Designing a nanobody against the tRNA-binding arm of a valyl-tRNA synthetase

The chemical problem at this site was a mixed surface. Its helices interspersed acidic and basic side chains with aliphatic ones, next to a short tail ending in two aromatic residues. A binder had to cover nonpolar groups without stripping water from charges it could not pair. The target was a bacterial protein containing a valyl-tRNA synthetase tRNA-binding arm domain, and the binder was a 124-residue nanobody.

Target sequence: MPTGSPKQKVEELLGRRDAIKGEIKRAQAEYEKFSAQNLSVEVREAKADIARLQQRLQQIETALAKLKKYW

Starting nanobody: EVQLVESGGGLVRAGGSLRLSCAASLRGYDLNNVIFGWFRQDPGKEREFVAAILWDSPVTSYPDSVKGRFTISKDNARNAVYLQMNNLKPEDTAVYYCAVLARRPGSRRVSRYWGQGTQVTVSS

Computed backbone of the complex, before any changes:
């Protein structure tokens, strides 16, 4: 629960944003692979993973935009 | 090297509108992780946050004092950020600054840069 400096918090959130964007790219590649193979269960699971990751990305981006005190 | 040049300030009557522009040069920085902001400052006071926008995402943020009246936008092709200010009030009188948070490629370190400012004066 210690909060880092304002600059460190922005740096942390940007790092998490980078990581999640990479996870989304990998999940989208898996979705495309499973879809081409007509693996319906795996396609559904990949879509759900992408949705969860996109939601987490949006939360991080919203937090970044609201870090007004850290400018 | 970073350069931020604001323009579009001026004198306007209460209820009027102005559009501020910020031309940005971020040569040598990672454009995927750039956050732009507008701040304003009254003489003798700290700079006040007005708006923020992520460069490669539609996410924006505003304080309650300007929400619904001010709109931040961007033009990626021109490396420009704008602030549309509607229904201006005398309380909006200030020097407005464009600001950016950016990283160099491969770095986790965030650098903060400010423009020179543009004066906005709202007469009653």
């Amino acid at each position: 629960m210690p909060t880092g400096s304002p600059k460190q918090k922005v740096e942390e959130l940007l790092g998490r944003r980078d990581a999640i964007k990479g996870e989304i790219k990998r999940a989208q590649a898996e979705y495309e692979k499973f879809s081409a193979q007509n693996l319906s269960v795996e396609v559904r699971e990949a879509k759900a993973d992408i949705a969860r990751l996109q939601q987490r990305l949006q939360q991080i981006e919203t937090a970044l935009a609201k870090l007004k005190k850290y400018w | 090297e970073v350069q931020l040049v604001e323009s579009g300030g001026g004198l306007v009557r209460a209820g009027g509108s102005l559009r501020l522009s910020c031309a940005a040069s971020l040569r040598g920085y990672d454009l995927n992780n750039v956050i732009f902001g507008w701040f304003r400052q009254d003489p003798g006071k700290e700079r006040e946050f007005v708006a923020a926008i992520l460069w490669d995402s539609p996410v924006t943020s505003y304080p309650d004092s300007v929400k619904g009246r001010f709109t931040i936008s961007k033009d990626n092709a021109r490396n420009a950020v704008y602030l549309q200010m509607n229904n201006l009030k005398p309380e909006d009188t200030a020097v407005y600054y464009c600001a950016v948070l950016a990283r160099r490629p491969g770095s986790r370190r965030v650098s903060r840069y400010w423009g020179q400012g543009t004066q906005v004066t709202v007469s009653s």

Every structure and binding effect here was computed, not measured. Numbering is sequential along each chain and follows no antibody scheme. Mutations were always in the binder, and each mutant was made from and compared with the incumbent, the best design up to that point.

1. The complex with the binder bearing T60→W was predicted to be about as tight as the starting one. This CDR2 threonine only grazed target A65, and tryptophan did no more, so the large ring apparently added little buried surface. The starting design remained the incumbent.

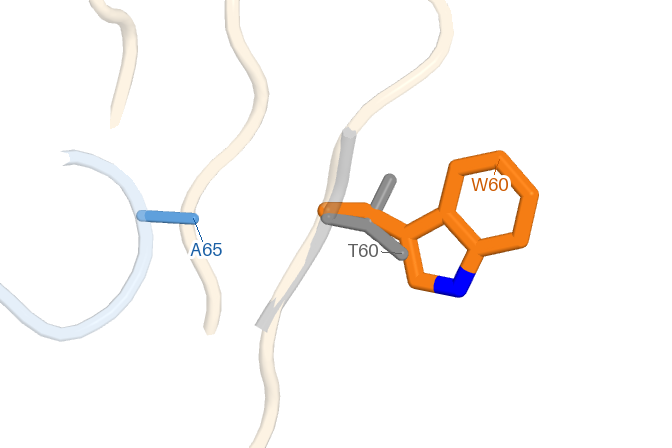
T60→W beside target A65, with the old side chain in gray, the new one in orange and the target's residues in blue. Here and below, any dashes link polar atoms that lie close in one sampled model; the text counts only contacts that most of the models share.

2. The predicted verdict on L54→N + V110→W was a large setback. In CDR2, L54 had rested against target E61, L64 and A65. In CDR3, V110 had contacted target V10 and E11 while its backbone hydrogen-bonded to K7 and E11. The mutant could not be placed reliably on the target and was dropped. Added polarity at 54, added bulk at 110, or both could have been responsible.

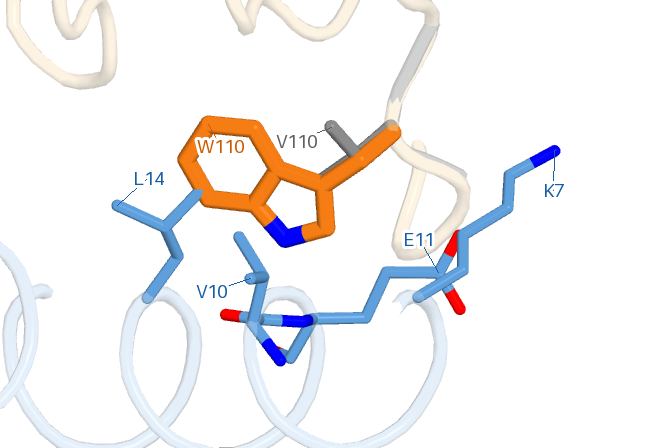
V110→W, laid onto the earlier design's pose, with target K7, V10, E11 and L14.

3. After D56→Y, modelled binding was essentially unchanged. The CDR2 aspartate had formed salt bridges with target R17 and K21, whereas tyrosine merely brushed R17. Binder N33 also lost its hydrogen bond to target R17, and binder R103 its contact with target L14. The salt bridges may have been worth little, as is common for ion pairs exposed to water. The incumbent stayed.

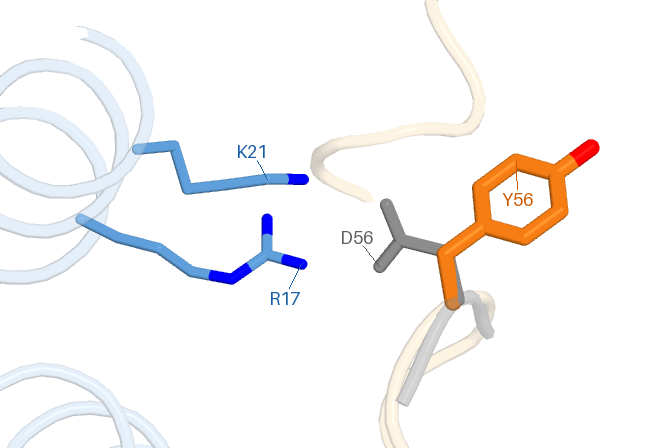
D56→Y with target R17 and K21.

4. With R109→S + R112→L, binding was expected to be comparable. In CDR3, S109 replaced a glancing contact with target E11 by a hydrogen bond to K7. L112 still lay against target W71 but lacked arginine's hydrogen bond to its backbone, and binder N33 lost its bond to target R17. The gains and losses may have cancelled, or each may have been minor. Neither mutation was kept.

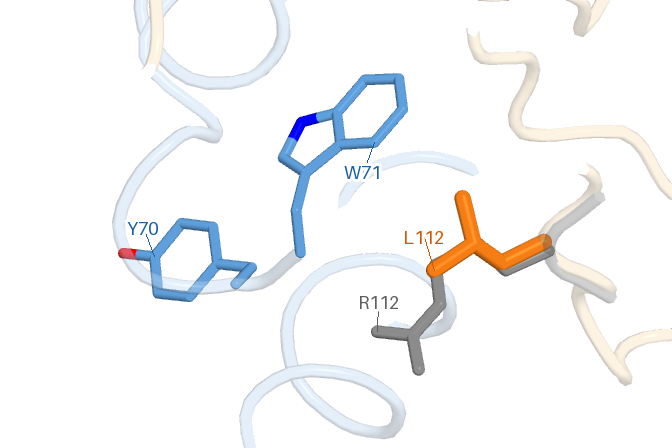
R112→L with target Y70 and W71.

5. The complex bearing L54→E was predicted to be far looser than the incumbent's. No dependable binding geometry emerged, so the explanation is an inference from the leucine's surroundings. Glutamate would have put a charge against nonpolar target L64 and A65, right beside the like charge of target E61. Leucine was retained.

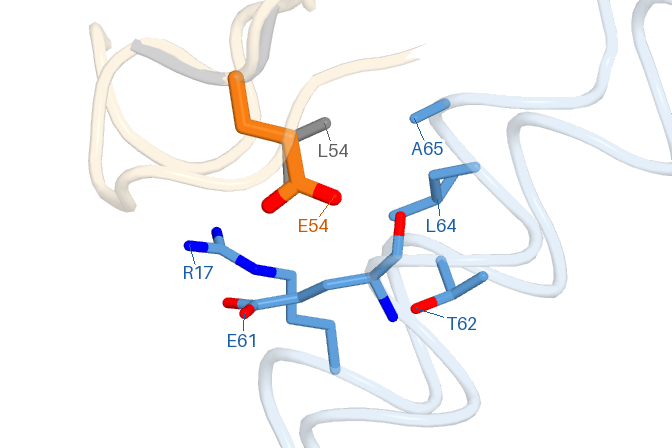
L54→E, laid onto the earlier design's pose, with target R17, E61, T62, L64 and A65.

6. For D56→W, the prediction was an improvement. Tryptophan gave up the salt bridges to target R17 and K21, settled against R17, E61 and L64, and hydrogen-bonded to E61. Binder N33 lost its bond to target D18. An indole can cover a leucine and the carbon stems of charged residues while donating a hydrogen bond, a fit that tyrosine had not found and that probably explained the gain. This mutant became the incumbent.

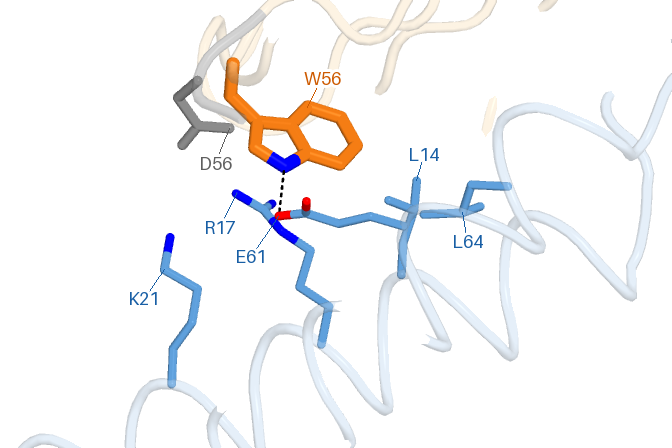
D56→W among target L14, R17, K21, E61 and L64.

7. After S61→V, computed binding was sharply reduced. The CDR2 serine had touched target A65 and hydrogen-bonded to its backbone, while valine made only packing contacts with A65 and K66. Elsewhere, binder N33 left target L14, binder R103 approached the like charge of target R17, and binder V110 gained contact with target K7. A branched side chain offering no polar interaction may have suited this spot poorly, and it was discarded.

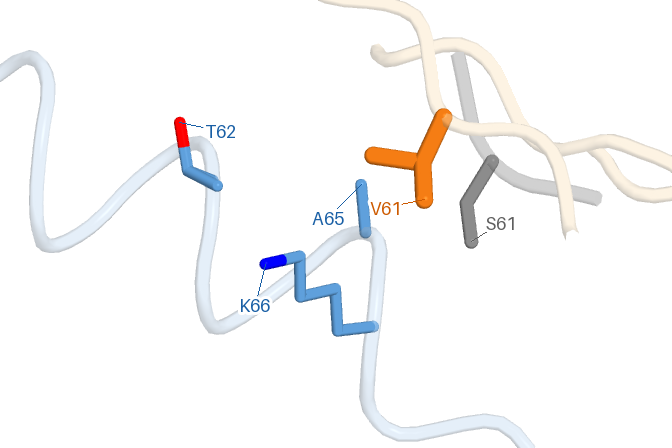
S61→V with target T62, A65 and K66.

8. With I35→L, binding was expected to stay about the same. Both isomers at this CDR1 position lay against target L64 and W71, suggesting that the branch point mattered little. Binder N33 and W56 lost packing against target L14 and E61, respectively, at no evident net cost. Isoleucine stayed.

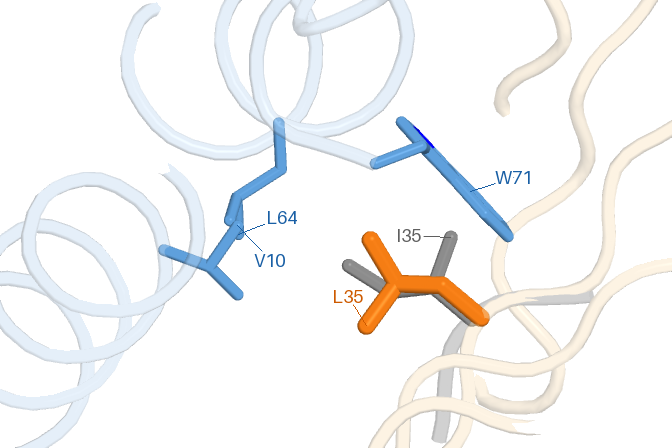
I35→L with target V10, L64 and W71.

9. The binder bearing L101→I was predicted to form a tighter complex than the incumbent. In CDR3, leucine had contacted target V10 and W71, whereas isoleucine contacted Y70 and W71. Binder R112 gained a hydrogen bond to the target Y70 backbone, so a fuller grip on the aromatic tail was the plausible cause. The shifts at binder N33, R103 and V110 seen in mutant 7 recurred, making them a poor explanation for either result. I101 was carried forward.

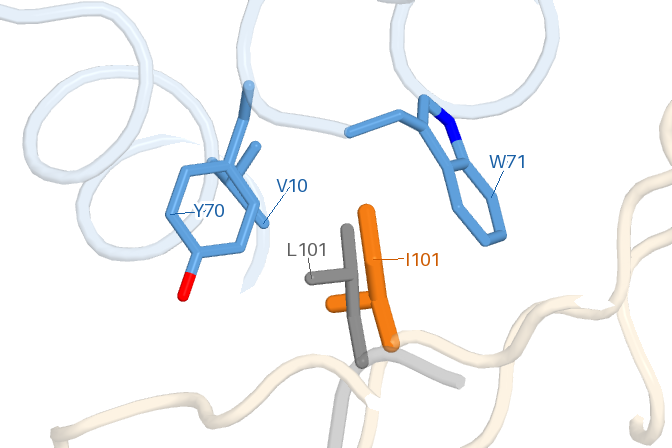
L101→I with target V10, Y70 and W71.

10. G37→Y + L54→P amounted to a large predicted setback. Y37 in CDR1 turned a marginal contact with target W71 into real packing, but P54 kept only A65 of the target E61, L64 and A65 patch. Binder I101 also lost target Y70. Proline could have distorted CDR2, or tyrosine could have crowded the tail, and the pairing left that unresolved. Both were dropped.

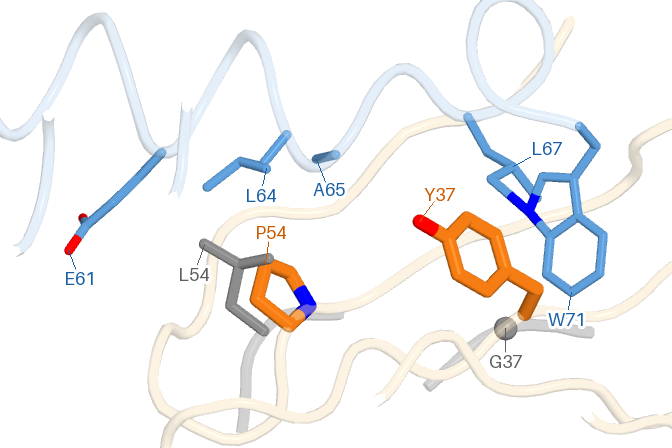
G37→Y + L54→P with target E61, L64, A65, L67 and W71.

11. After I35→A, modelled binding was greatly reduced. Alanine no longer reached target L64 and scarcely met W71, and binder I101 lost contact with target Y70. Since leucine had been tolerated here, the position seemed to need enough hydrophobic volume to fill the space beside target W71. The incumbent stood.

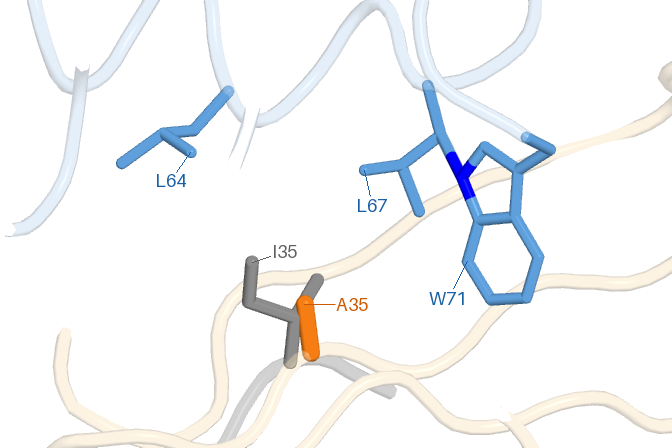
I35→A with target L64, L67 and W71.

12. With S111→R, binding was expected to be poorer. The CDR3 serine had only skimmed target Y70, and arginine found no lasting partner. Binder R103 no longer sat near the like charge of target R17, which should have helped if anything. The contacts did not explain this result, and serine was kept.

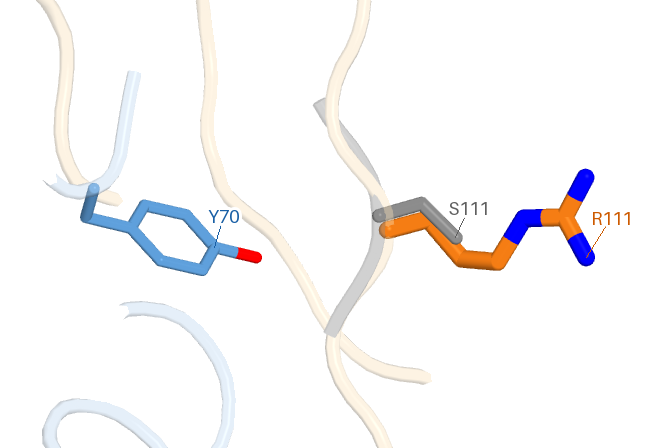
S111→R with target Y70.

13. The complex bearing L54→Y + S61→A was predicted to be much looser. In the incumbent, L54 had covered target E61, L64 and A65, with binder S61 also against A65. The mutant had no trustworthy placement from which to read new contacts. Tyrosine may have been too bulky against the helix, though removing the serine hydroxyl could also have contributed. Neither mutation went forward.

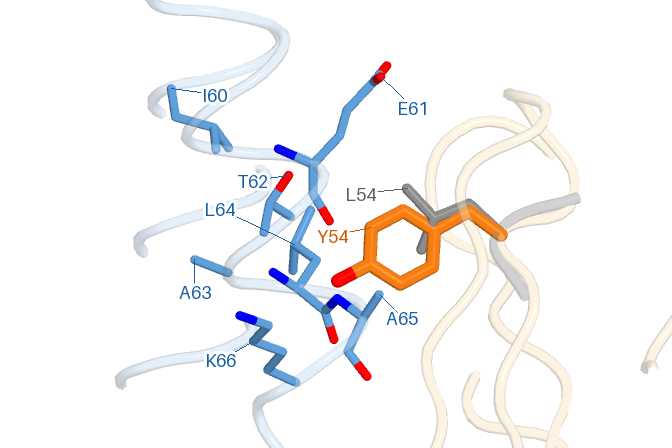
L54→Y, laid onto the earlier design's pose, with target residues I60 through K66.

14. The computed verdict on N33→S + A52→L was an improvement. S33 in CDR1 preserved the hydrogen bond to target R17. In CDR2, alanine had hardly reached target A65, but leucine spanned A65 and W71. The backbone of binder R112 gained a bond to target Y70, although R112 lost its bond to W71, and binder I35 and L54 lost target L64 and A65, respectively. Better filling beside W71 was a reasonable explanation, but neither mutation was tested alone. Both entered the incumbent.

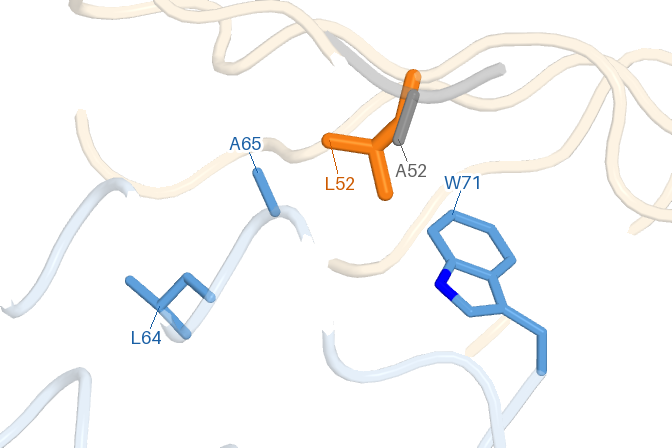
A52→L with target L64, A65 and W71.

15. After L52→Y + R108→N, predicted binding fell steeply. Tyrosine kept target A65 and W71, added L67 and K68, and hydrogen-bonded to W71 and the K68 backbone. Position 108 in CDR3 stayed at the fringe of target E11, which gained a salt bridge with binder R109. However, binder I35 lost target W71, and the binder R112 backbone lost its bond to target Y70. The ring may have disturbed the tail's seating despite its extra contacts, though N108 could not be ruled out. The pair was rejected.

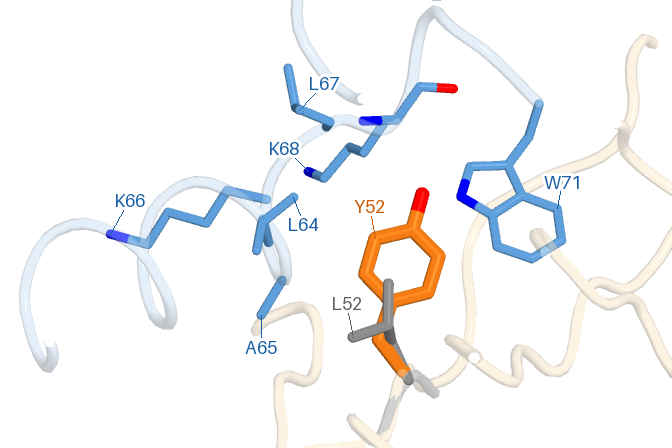
L52→Y with target L64, A65, K66, L67, K68 and W71.

16. With V34→A + S61→E, binding was expected to be better. Position 34 in CDR1 made no persistent target contact in either form. The binder's new glutamate stayed against target A65 and traded serine's hydrogen bond to that backbone for a salt bridge with target K66. Meanwhile, binder S33 lost its bond to target R17, V110 its contact with target V10, and the R112 backbone its bond to target Y70. The charge pair, which valine could not offer, may have outweighed these losses, although A34 could have acted indirectly. Both were kept.

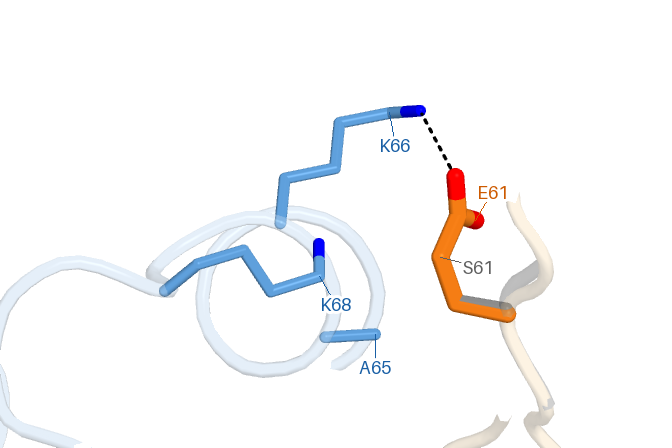
S61→E with target A65, K66 and K68.

17. The binder bearing R112→N was predicted to form a looser complex. Arginine had lain along target Y70 and W71 and hydrogen-bonded to the Y70 backbone, while asparagine only just reached W71. Binder I101 and V110 also lost target Y70, though I35 regained target L64 and the V110 backbone bonded to target K7. Because leucine had been tolerated in an earlier double mutant, lost nonpolar surface seemed a likelier cause than lost charge. Arginine stayed.

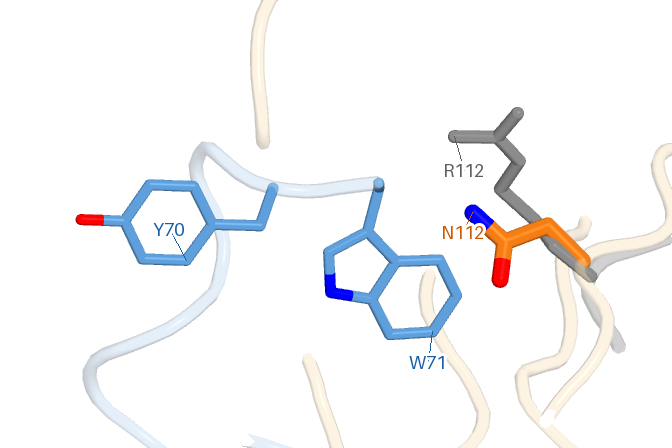
R112→N with target Y70 and W71.

The best design overall was mutant 16, carrying N33→S + V34→A + A52→L + D56→W + S61→E + L101→I. It was predicted to bind far better than the starting nanobody, and its interface was modelled with confidence.

Final nanobody: EVQLVESGGGLVRAGGSLRLSCAASLRGYDLNSAIFGWFRQDPGKEREFVALILWWSPVTEYPDSVKGRFTISKDNARNAVYLQMNNLKPEDTAVYYCAVIARRPGSRRVSRYWGQGTQVTVSS

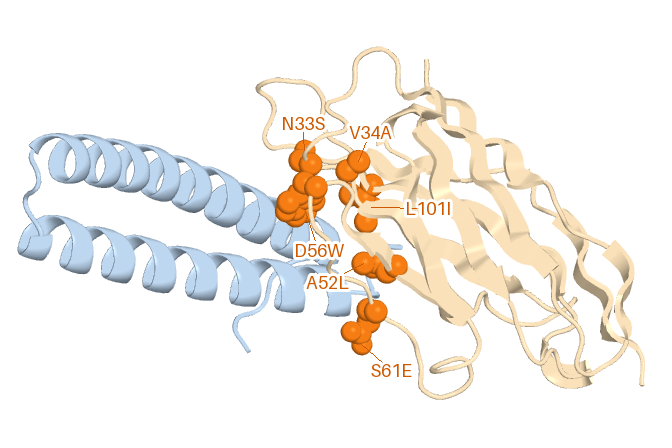
The whole final complex, with the target in pale blue, the binder in pale orange and the side chains that differ from the start as orange spheres.

The predictions favored a binder that enclosed target W71 in nonpolar side chains. Binder I35, L52 and I101 supplied medium-sized aliphatic groups, joined by F39, A99 and W114, while I101, V110 and the long side chain of R112 held target Y70. Along the helices, the preferred residues were leucine at binder 54 and tryptophan at 56, the latter covering target L14, R17 and L64 and hydrogen-bonding to target E61. Binder 61 did best with a side chain able to make a polar interaction, finally a glutamate facing target K66.

The same predictions argued against shrinking binder 35 to alanine, or placing glutamate at 54, valine at 61, arginine at 111 or asparagine at 112. Every other replacement of L54 also fared badly, as did large aromatics at 37, 52 and 110, but those were seen only in double mutants and so are less certain things to avoid.